# Working through a minibinder's interface with a LOB domain protein

The starting design is an 87-residue minibinder that lays two helices against its target, a LOB domain-containing protein from Pentapetalae. Structures and outcomes alike are computed here: a prediction, rather than an experiment, settles each comparison.

Target: MAAGAGSPCGACKFLRRKCASDCIFAPYFCSEQGPARFAAIHKVFGASNVSKLLLHLPVHDRCEAVVTIAYEAQARIRDPVYGCVAHIFALQQQGIVRGANFST

Starting design: MPSEEEKEDMKKFISFLKSMRRRLRKILRKIRENPDSSKEEREAIKEGARMGKKLLNYLKVLVDESEEAKEVYELVMEELEAIINEN

The predicted pose of the binder on its target:
Amino acid sequence: MAAGAGSPCGACKFLRRKCASDCIFAPYFCSEQGPARFAAIHKVFGASNVSKLLLHLPVHDRCEAVVTIAYEAQARIRDPVYGCVAHIFALQQQGIVRGANFST
Amino acid sequence: MPSEEEKEDMKKFISFLKSMRRRLRKILRKIRENPDSSKEEREAIKEGARMGKKLLNYLKVLVDESEEAKEVYELVMEELEAIINEN
């Protein structure tokens, strides 16, 4: 069977639907991590909100927006204290924010 | 006319904003209760808050679709600004 029909992107895999050639999600959810990233975003925002977001953003901003939103959705699930400012955790991973004491 | 899916997804978005507001209020309280935290730590938290404003800017199209979302969005922005301006 030829690959000309294409594989569904991670979003369409998660939604269990056919991935059309003009799928708004496809460019942003094709990696091996795509289904997991979409699942997190879907849980927090829902597919219709992600679709509206992508349609309203200039094309060149969409990738950064998806990465940012996915990162925040995943962080919210893993760490309810810092999920809404997930970039703080990225700085801690790089060693910039050492010794921050926001627990207990 | 929003579909039932769109209505449910807007509720999810509003819930996200409300949760974000609660978390930001906790962060601000902890900064104020811990005056011994280093200047580097406080500046990193402020930079995180600035990135939080960037996130909300991406989400603005969703905010504009609901009066309730607009109200909560303004409260979230107030919390982000309070964190950024904290000494």
């Amino acid at each position: 069977m030829a690959a000309g029909a294409g594989s569904p992107c991670g979003a369409c895999k998660f939604l269990r639907r056919k991935c059309a050639s003009d799928c708004i999600f496809a460019p942003y959810f094709c990696s091996e991590q795509g289904p997991a990233r979409f699942a997190a975003i879907h849980k927090v925002f829902g597919a219709s909100n992600v679709s509206k977001l992508l349609l309203h953003l200039p094309v060149h901003d969409r990738c950064e927006a998806v990465v940012t939103i996915a990162y925040e959705a995943q962080a919210r699930i893993r760490d309810p204290v810092y999920g809404c400012v997930a970039h703080i955790f990225a700085l801690q991973q790089q060693g910039i924010v050492r010794g921050a004491n926001f627990s207990t | 006319m929003p579909s039932e899916e769109e209505k449910e997804d807007m509720k999810k978005f509003i819930s996200f904003l409300k949760s974000m507001r609660r978390r930001l209020r906790k962060i601000l309280r902890k900064i104020r209760e811990n005056p011994d935290s280093s200047k580097e730590e406080r500046e990193a938290i402020k930079e995180g808050a600035r990135m939080g404003k960037k996130l909300l800017n991406y989400l603005k199209v969703l905010v504009d679709e609901s009066e309730e979302a607009k109200e909560v969005y303004e409260l979230v922005m107030e919390e982000l600004e309070a964190i950024i301006n904290e000494n």

On the binder's first helix, E6 and D9 meet the target between G46 and K52, while K12, F13 and F16 gather around target F45. The second helix, from M51 to L62, lies against target residues that include L53, E64, T68 and I69.

Each step makes one substitution in the incumbent, the best design so far. A substitution is carried forward only if it improves predicted binding.

## 1. K to H at position 54

Binder K54, on the second helix, forms a salt bridge with target E64. What does histidine here do to recognition of the target?

Predicted recognition looks essentially the same. H54 hydrogen-bonds to target E64, so one polar link seems able to stand in for another. The starting design remains the incumbent.

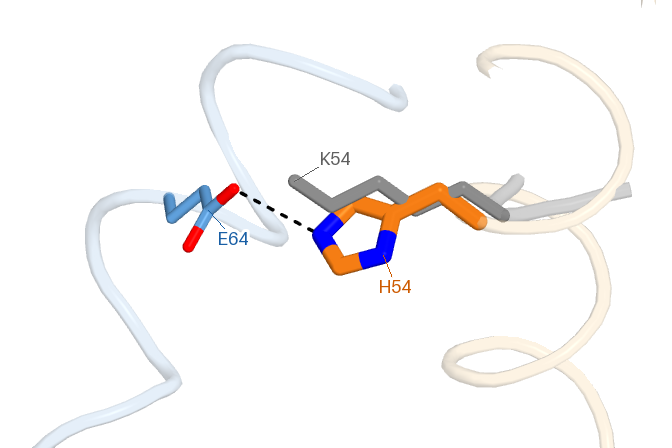
K to H at position 54 beside target E64, with the old side chain gray, the new one orange and the target's residues blue. Here and below, any dashes link polar atoms that lie close in one sampled model; only those that persist from model to model count as bonds in the text.

## 2. L to F at position 62

Binder L62, late in the second helix, rests against target N49 and K52. Is the phenylalanine variant a stronger binder than the incumbent, or a weaker one?

It is predicted to be much weaker. The ring keeps both neighbours and adds target L53, but binder E65 no longer lies against target K52. Phenylalanine may be too bulky to fit without disturbing its surroundings.

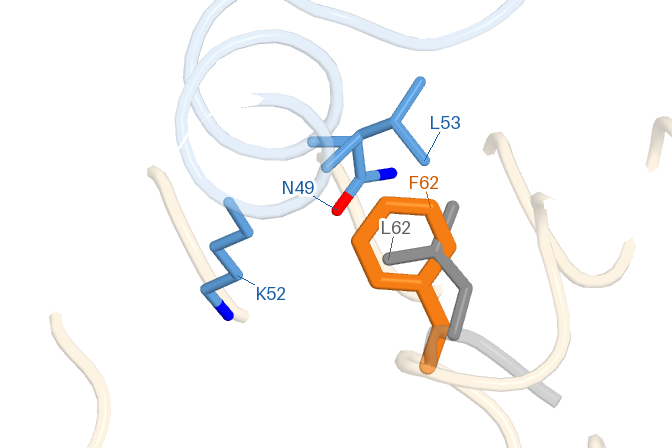
L to F at position 62, with target N49, K52 and L53.

## 3. V to I at position 61

Next door, binder V61 touches target L53 and H56. How is binding affected by isoleucine?

Hardly at all, in the prediction. I61 has the same partners, although binder M51 loses touch with target H87. The site appears to accept an extra carbon without rewarding it.

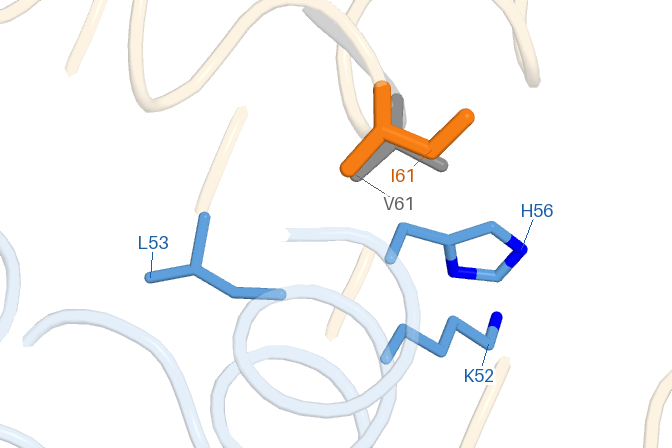
V to I at position 61, with target K52, L53 and H56.

## 4. L to Y at position 55

Binder L55, on the second helix, nestles against target T68, I69 and E72. Could tyrosine give a tighter hold?

No, the modelled hold is looser. Y55 keeps only target T68, and binder L59 also parts from target I69. The long, flat side chain probably fits this surface less closely than branched leucine does.

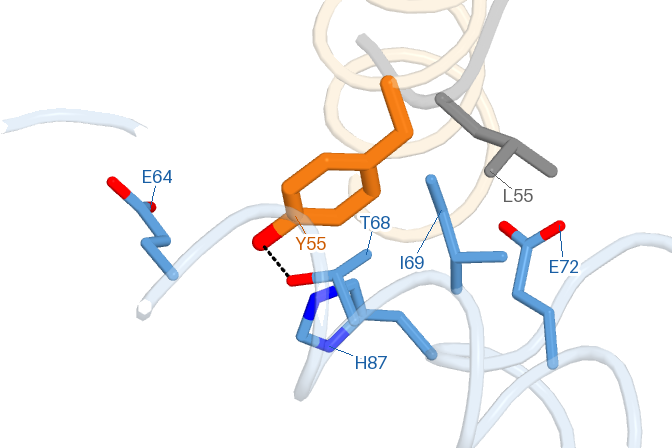
L to Y at position 55, with target E64, T68, I69, E72 and H87.

## 5. L to E at position 62

What is the binding outcome when glutamate replaces binder L62, which lies against target N49 and K52?

A reduction is predicted. E62 touches only target N49 and forms no salt bridge with the nearby lysine, while binder V61 loses target L53. Contacts gained elsewhere do not compensate. Together with step 2, this suggests that the position suits a nonpolar side chain of moderate size.

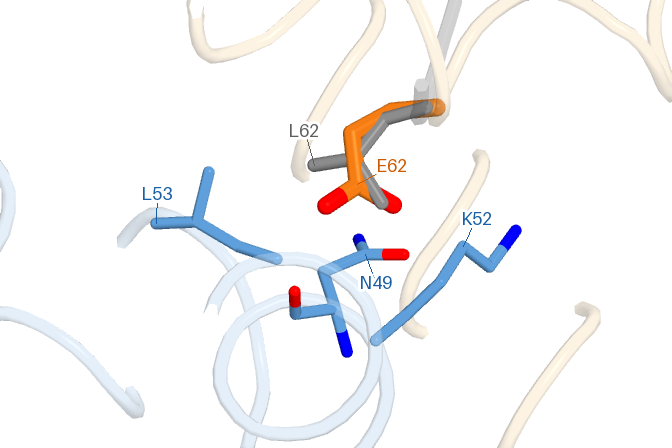
L to E at position 62, with target N49, K52 and L53.

## 6. D to T at position 9

Binder D9, on the first helix, sits against target G46 and hydrogen-bonds to both the side chain and backbone of target S48. Its own backbone bonds to target N49. If built, would the threonine variant beat the incumbent?

Probably not; it is predicted to fall far short. T9 holds on to target N49 but loses G46 and S48, and the binder shifts on the target. The aspartate's hydrogen bonds may be what locates this helix.

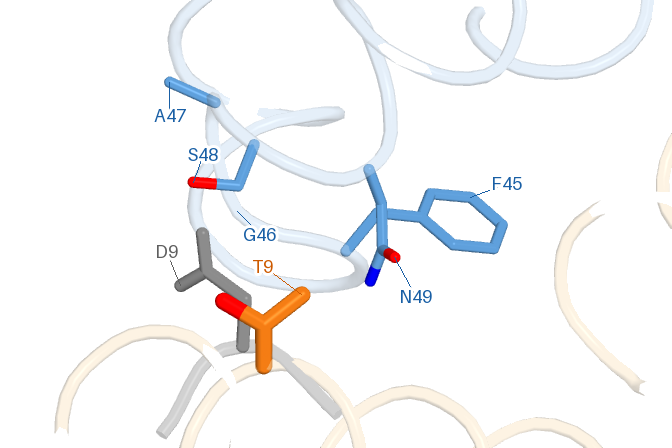
D to T at position 9, with target F45 through N49.

## 7. F to K at position 16

Binder F16, on the first helix, presses against target V44, F45 and R76. How does lysine change recognition of the target?

Predicted recognition suffers badly. The variant cannot be placed reliably on the target, so its contacts are unknown. A likely cause is that lysine removes the ring covering a nonpolar patch and brings positive charge near the target's arginine.

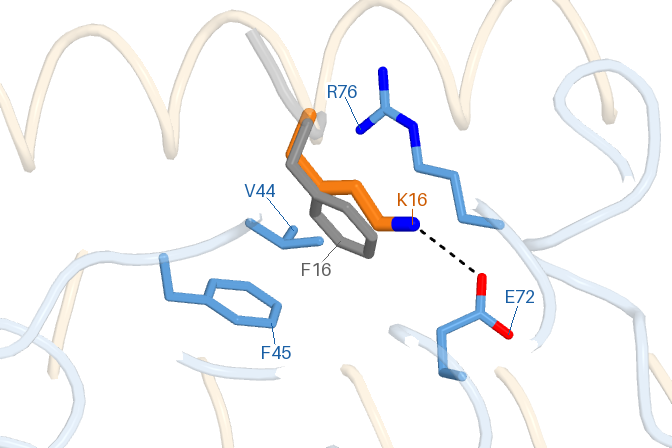
F to K at position 16, with target V44, F45, E72 and R76.

## 8. E to W at position 47

Binder E47, on the second helix, has no consistent partner on the target. Does tryptophan make a stronger binder or a weaker one?

Neither; it is expected to bind about equally well. W47 only grazes target H87, and binder I27 picks up target V85. The large ring probably buries too little surface to matter.

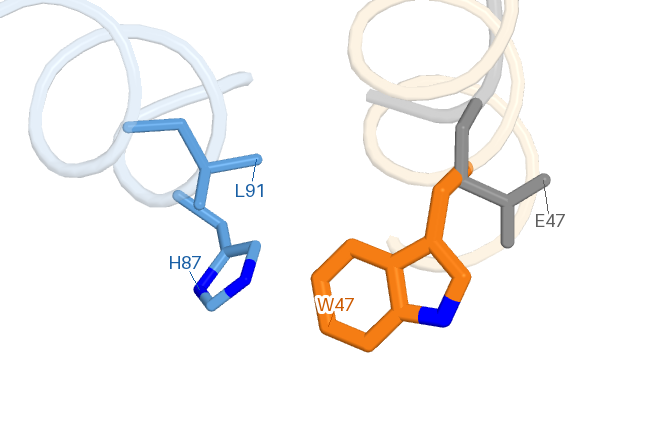
E to W at position 47, with target H87 and L91.

## 9. E to R at position 41

Binder E41, early in the second helix, just brushes target V97 and R98. How does binding respond to arginine?

Predicted binding drops sharply, and no dependable arrangement of the complex emerges. The faint original contacts do not explain so large a loss, although reversing the charge near target R98 could turn attraction into repulsion.

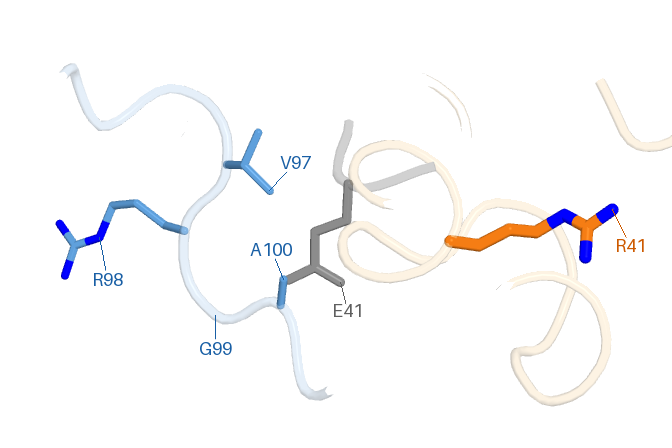
E to R at position 41, overlaid on the incumbent's pose, with target V97, R98, G99 and A100.

## 10. E to T at position 6

Binder E6, early in the first helix, lies along target K52 and forms a salt bridge with it. Could threonine tighten the binder's hold?

No, the hold is predicted to loosen. T6 makes only glancing contact with target S48 and K52. Being short and neutral, it presumably offers little to replace the salt bridge.

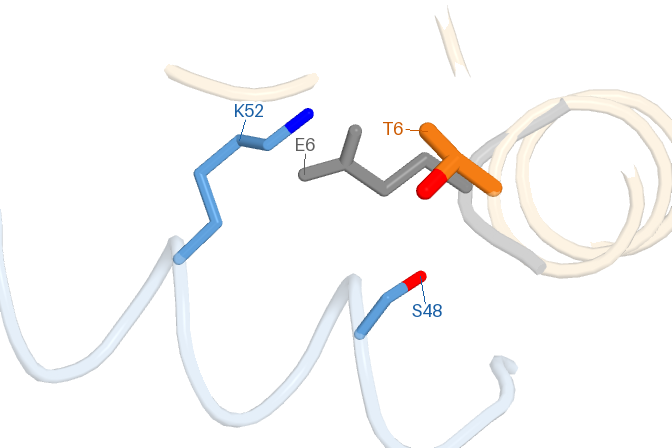
E to T at position 6, with target S48 and K52.

## 11. D to N at position 9

Binder D9 touches target G46 and hydrogen-bonds to target S48 and N49. What is the binding outcome with asparagine, its neutral counterpart?

The computed result is a large reduction. N9 gives up those interactions and leans on target F45, which binder K12 and F16 both lose. Since asparagine is almost the same size, the likely requirement is the carboxylate, whose charged oxygens accept hydrogen bonds well.

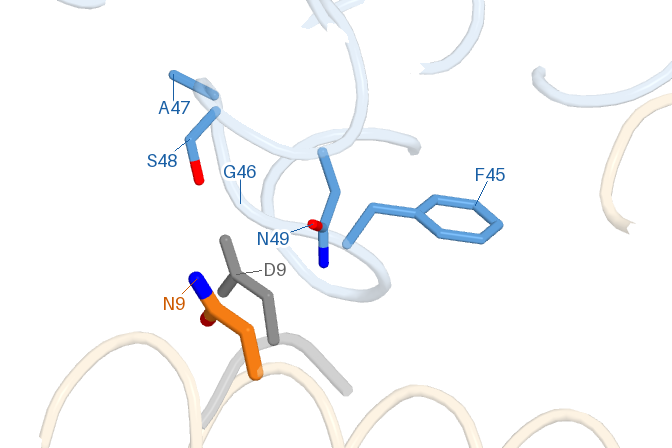
D to N at position 9, with target F45 through N49.

## 12. D to L at position 9

Suppose leucine replaces binder D9 beside target G46, S48 and N49. Would that variant outdo the incumbent?

Probably not; its predicted binding is far weaker, and its position on the target is too uncertain to read contacts from. Leucine branches as aspartate does, but its side chain cannot hydrogen-bond, which again suggests that shape alone is not enough.

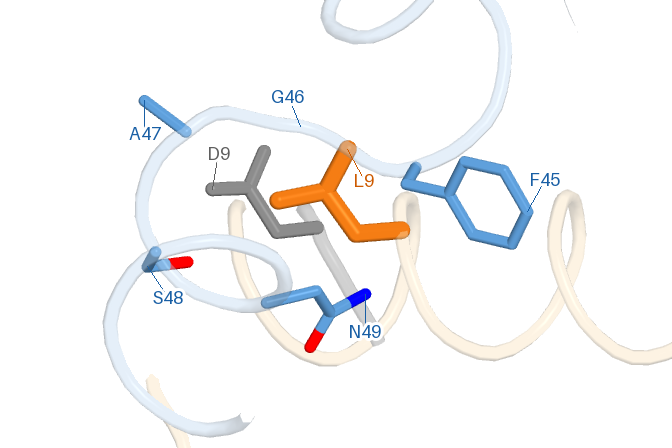
D to L at position 9, with target F45 through N49.

## 13. M to F at position 51

Binder M51, on the second helix, touches target H87. What effect does phenylalanine have on recognition?

Predicted recognition improves, and this variant becomes the incumbent. F51 settles against target T68 and Y71. Along the same helix, binder K54 now lies against target E64, and binder L59 and L62 both reach target L53. A rigid ring beside the target's tyrosine may help seat the whole helix.

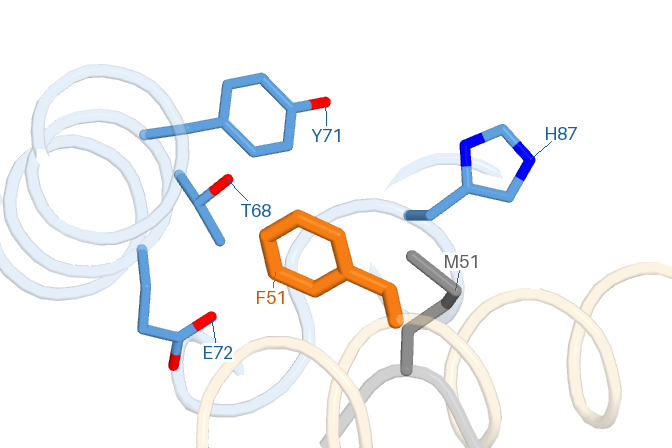
M to F at position 51, with target T68, Y71, E72 and H87.

## 14. E to H at position 6

In the incumbent, which now carries F51, binder E6 only skims target S48 and K52. Is the histidine variant stronger or weaker?

Neither; modelled binding is about equal, so E6 stays. H6 rests against target S48 and N49 and hydrogen-bonds to both, while binder E5 loses target S48. These bonds may compensate in a way threonine could not, though the two substitutions are made in different incumbents.

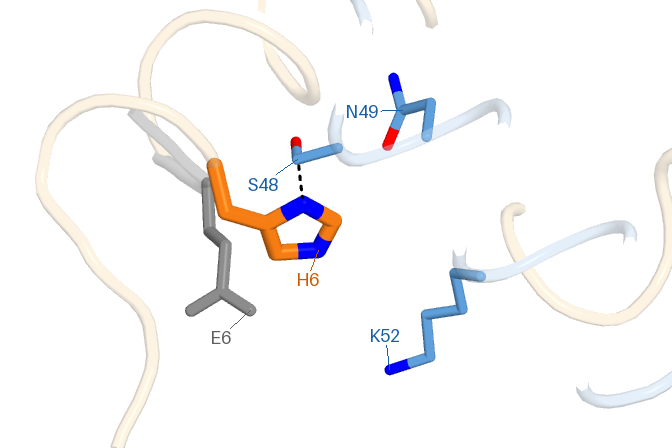
E to H at position 6, with target S48, N49 and K52.

## 15. D to Y at position 9

Binder D9 still touches target G46 and bonds to target S48 and N49. How is binding affected by tyrosine?

Very negatively, according to the prediction. Y9 lies across target V44, F45 and G46 without the former hydrogen bonds, and binder F16 loses target F45. The ring seems to compete for surface the binder already covers while leaving the polar site unserved.

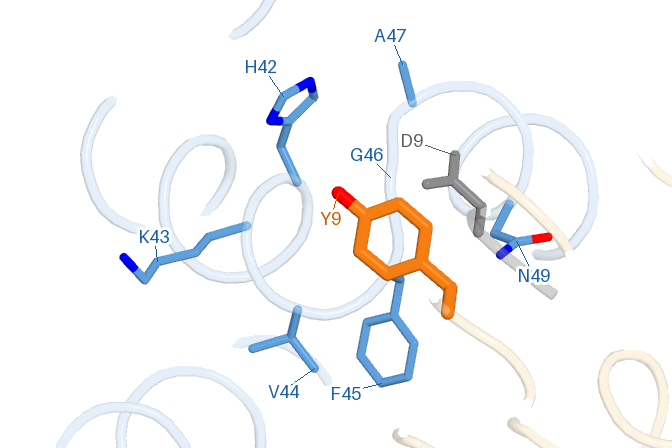
D to Y at position 9, with target H42 through A47 and N49.

## 16. K to F at position 30

Binder K30, late in the first helix, makes no lasting contact with the target. Could phenylalanine give a tighter hold?

Yes, the predicted hold is tighter, and F30 joins F51 in the incumbent. The ring meets G99 and F102 in a target loop. Binder R23 also gains target F102 and a hydrogen bond to target Q92, and binder M20 reaches target V85, although binder L59 loses target L53. Aromatic packing plausibly draws the loop against the helix and extends the interface.

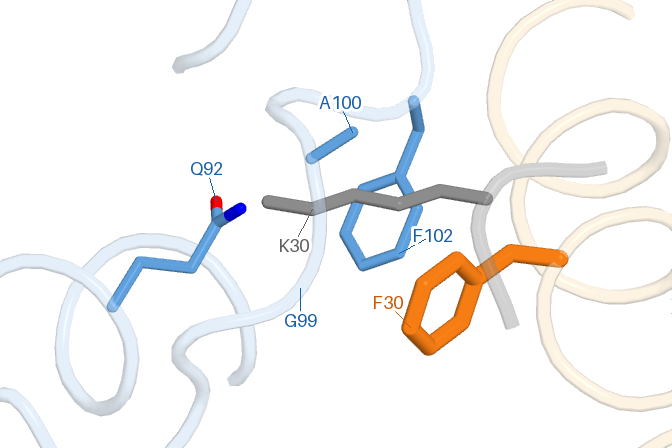
K to F at position 30, with target Q92, G99, A100 and F102.

## 17. K to L at position 26

One turn from F30, binder K26 lies against target F102 and S103. What is the binding outcome with leucine?

No meaningful shift is predicted, so K26 stays. L26 keeps only a light touch on target S103, suggesting that the lysine's contacts contribute little.

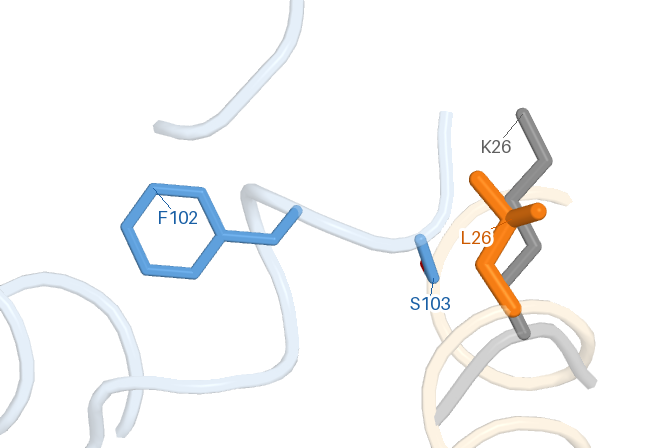
K to L at position 26, with target F102 and S103.

## The resulting design and what the target favors

The best design overall carries M to F at position 51 and K to F at position 30. It is predicted to bind far better than the start, with a confidently modelled interface.

Final design: MPSEEEKEDMKKFISFLKSMRRRLRKILRFIRENPDSSKEEREAIKEGARFGKKLLNYLKVLVDESEEAKEVYELVMEELEAIINEN

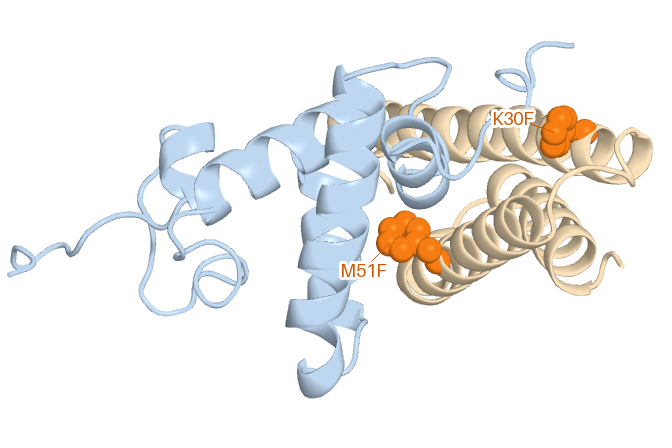
The whole final complex, with the target pale blue, the binder pale orange and the substituted side chains, F30 and F51, as orange spheres.

On the binder's first helix, the predictions favor aspartate at position 9, hydrogen-bonded to target S48; threonine, asparagine, leucine and tyrosine all fare far worse. They also favor phenylalanine at position 16, against target F45 and R76, and at position 30, against target G99 and F102.

On the second helix, they favor glutamate at position 41 near target R98, phenylalanine at position 51 beside target T68 and Y71, and leucine at positions 55 and 62. Binder positions 26, 47, 54 and 61 each tolerate the one alternative tried, and position 6 appears to suit a polar side chain long enough to reach the target.

The predictions argue against positive charge at binder positions 16 and 41, threonine at 6, glutamate at 62, and aromatic rings at 9, 55 and 62. Rings appear to help where they reach fresh aromatic surface on the target while leaving the established anchors in place.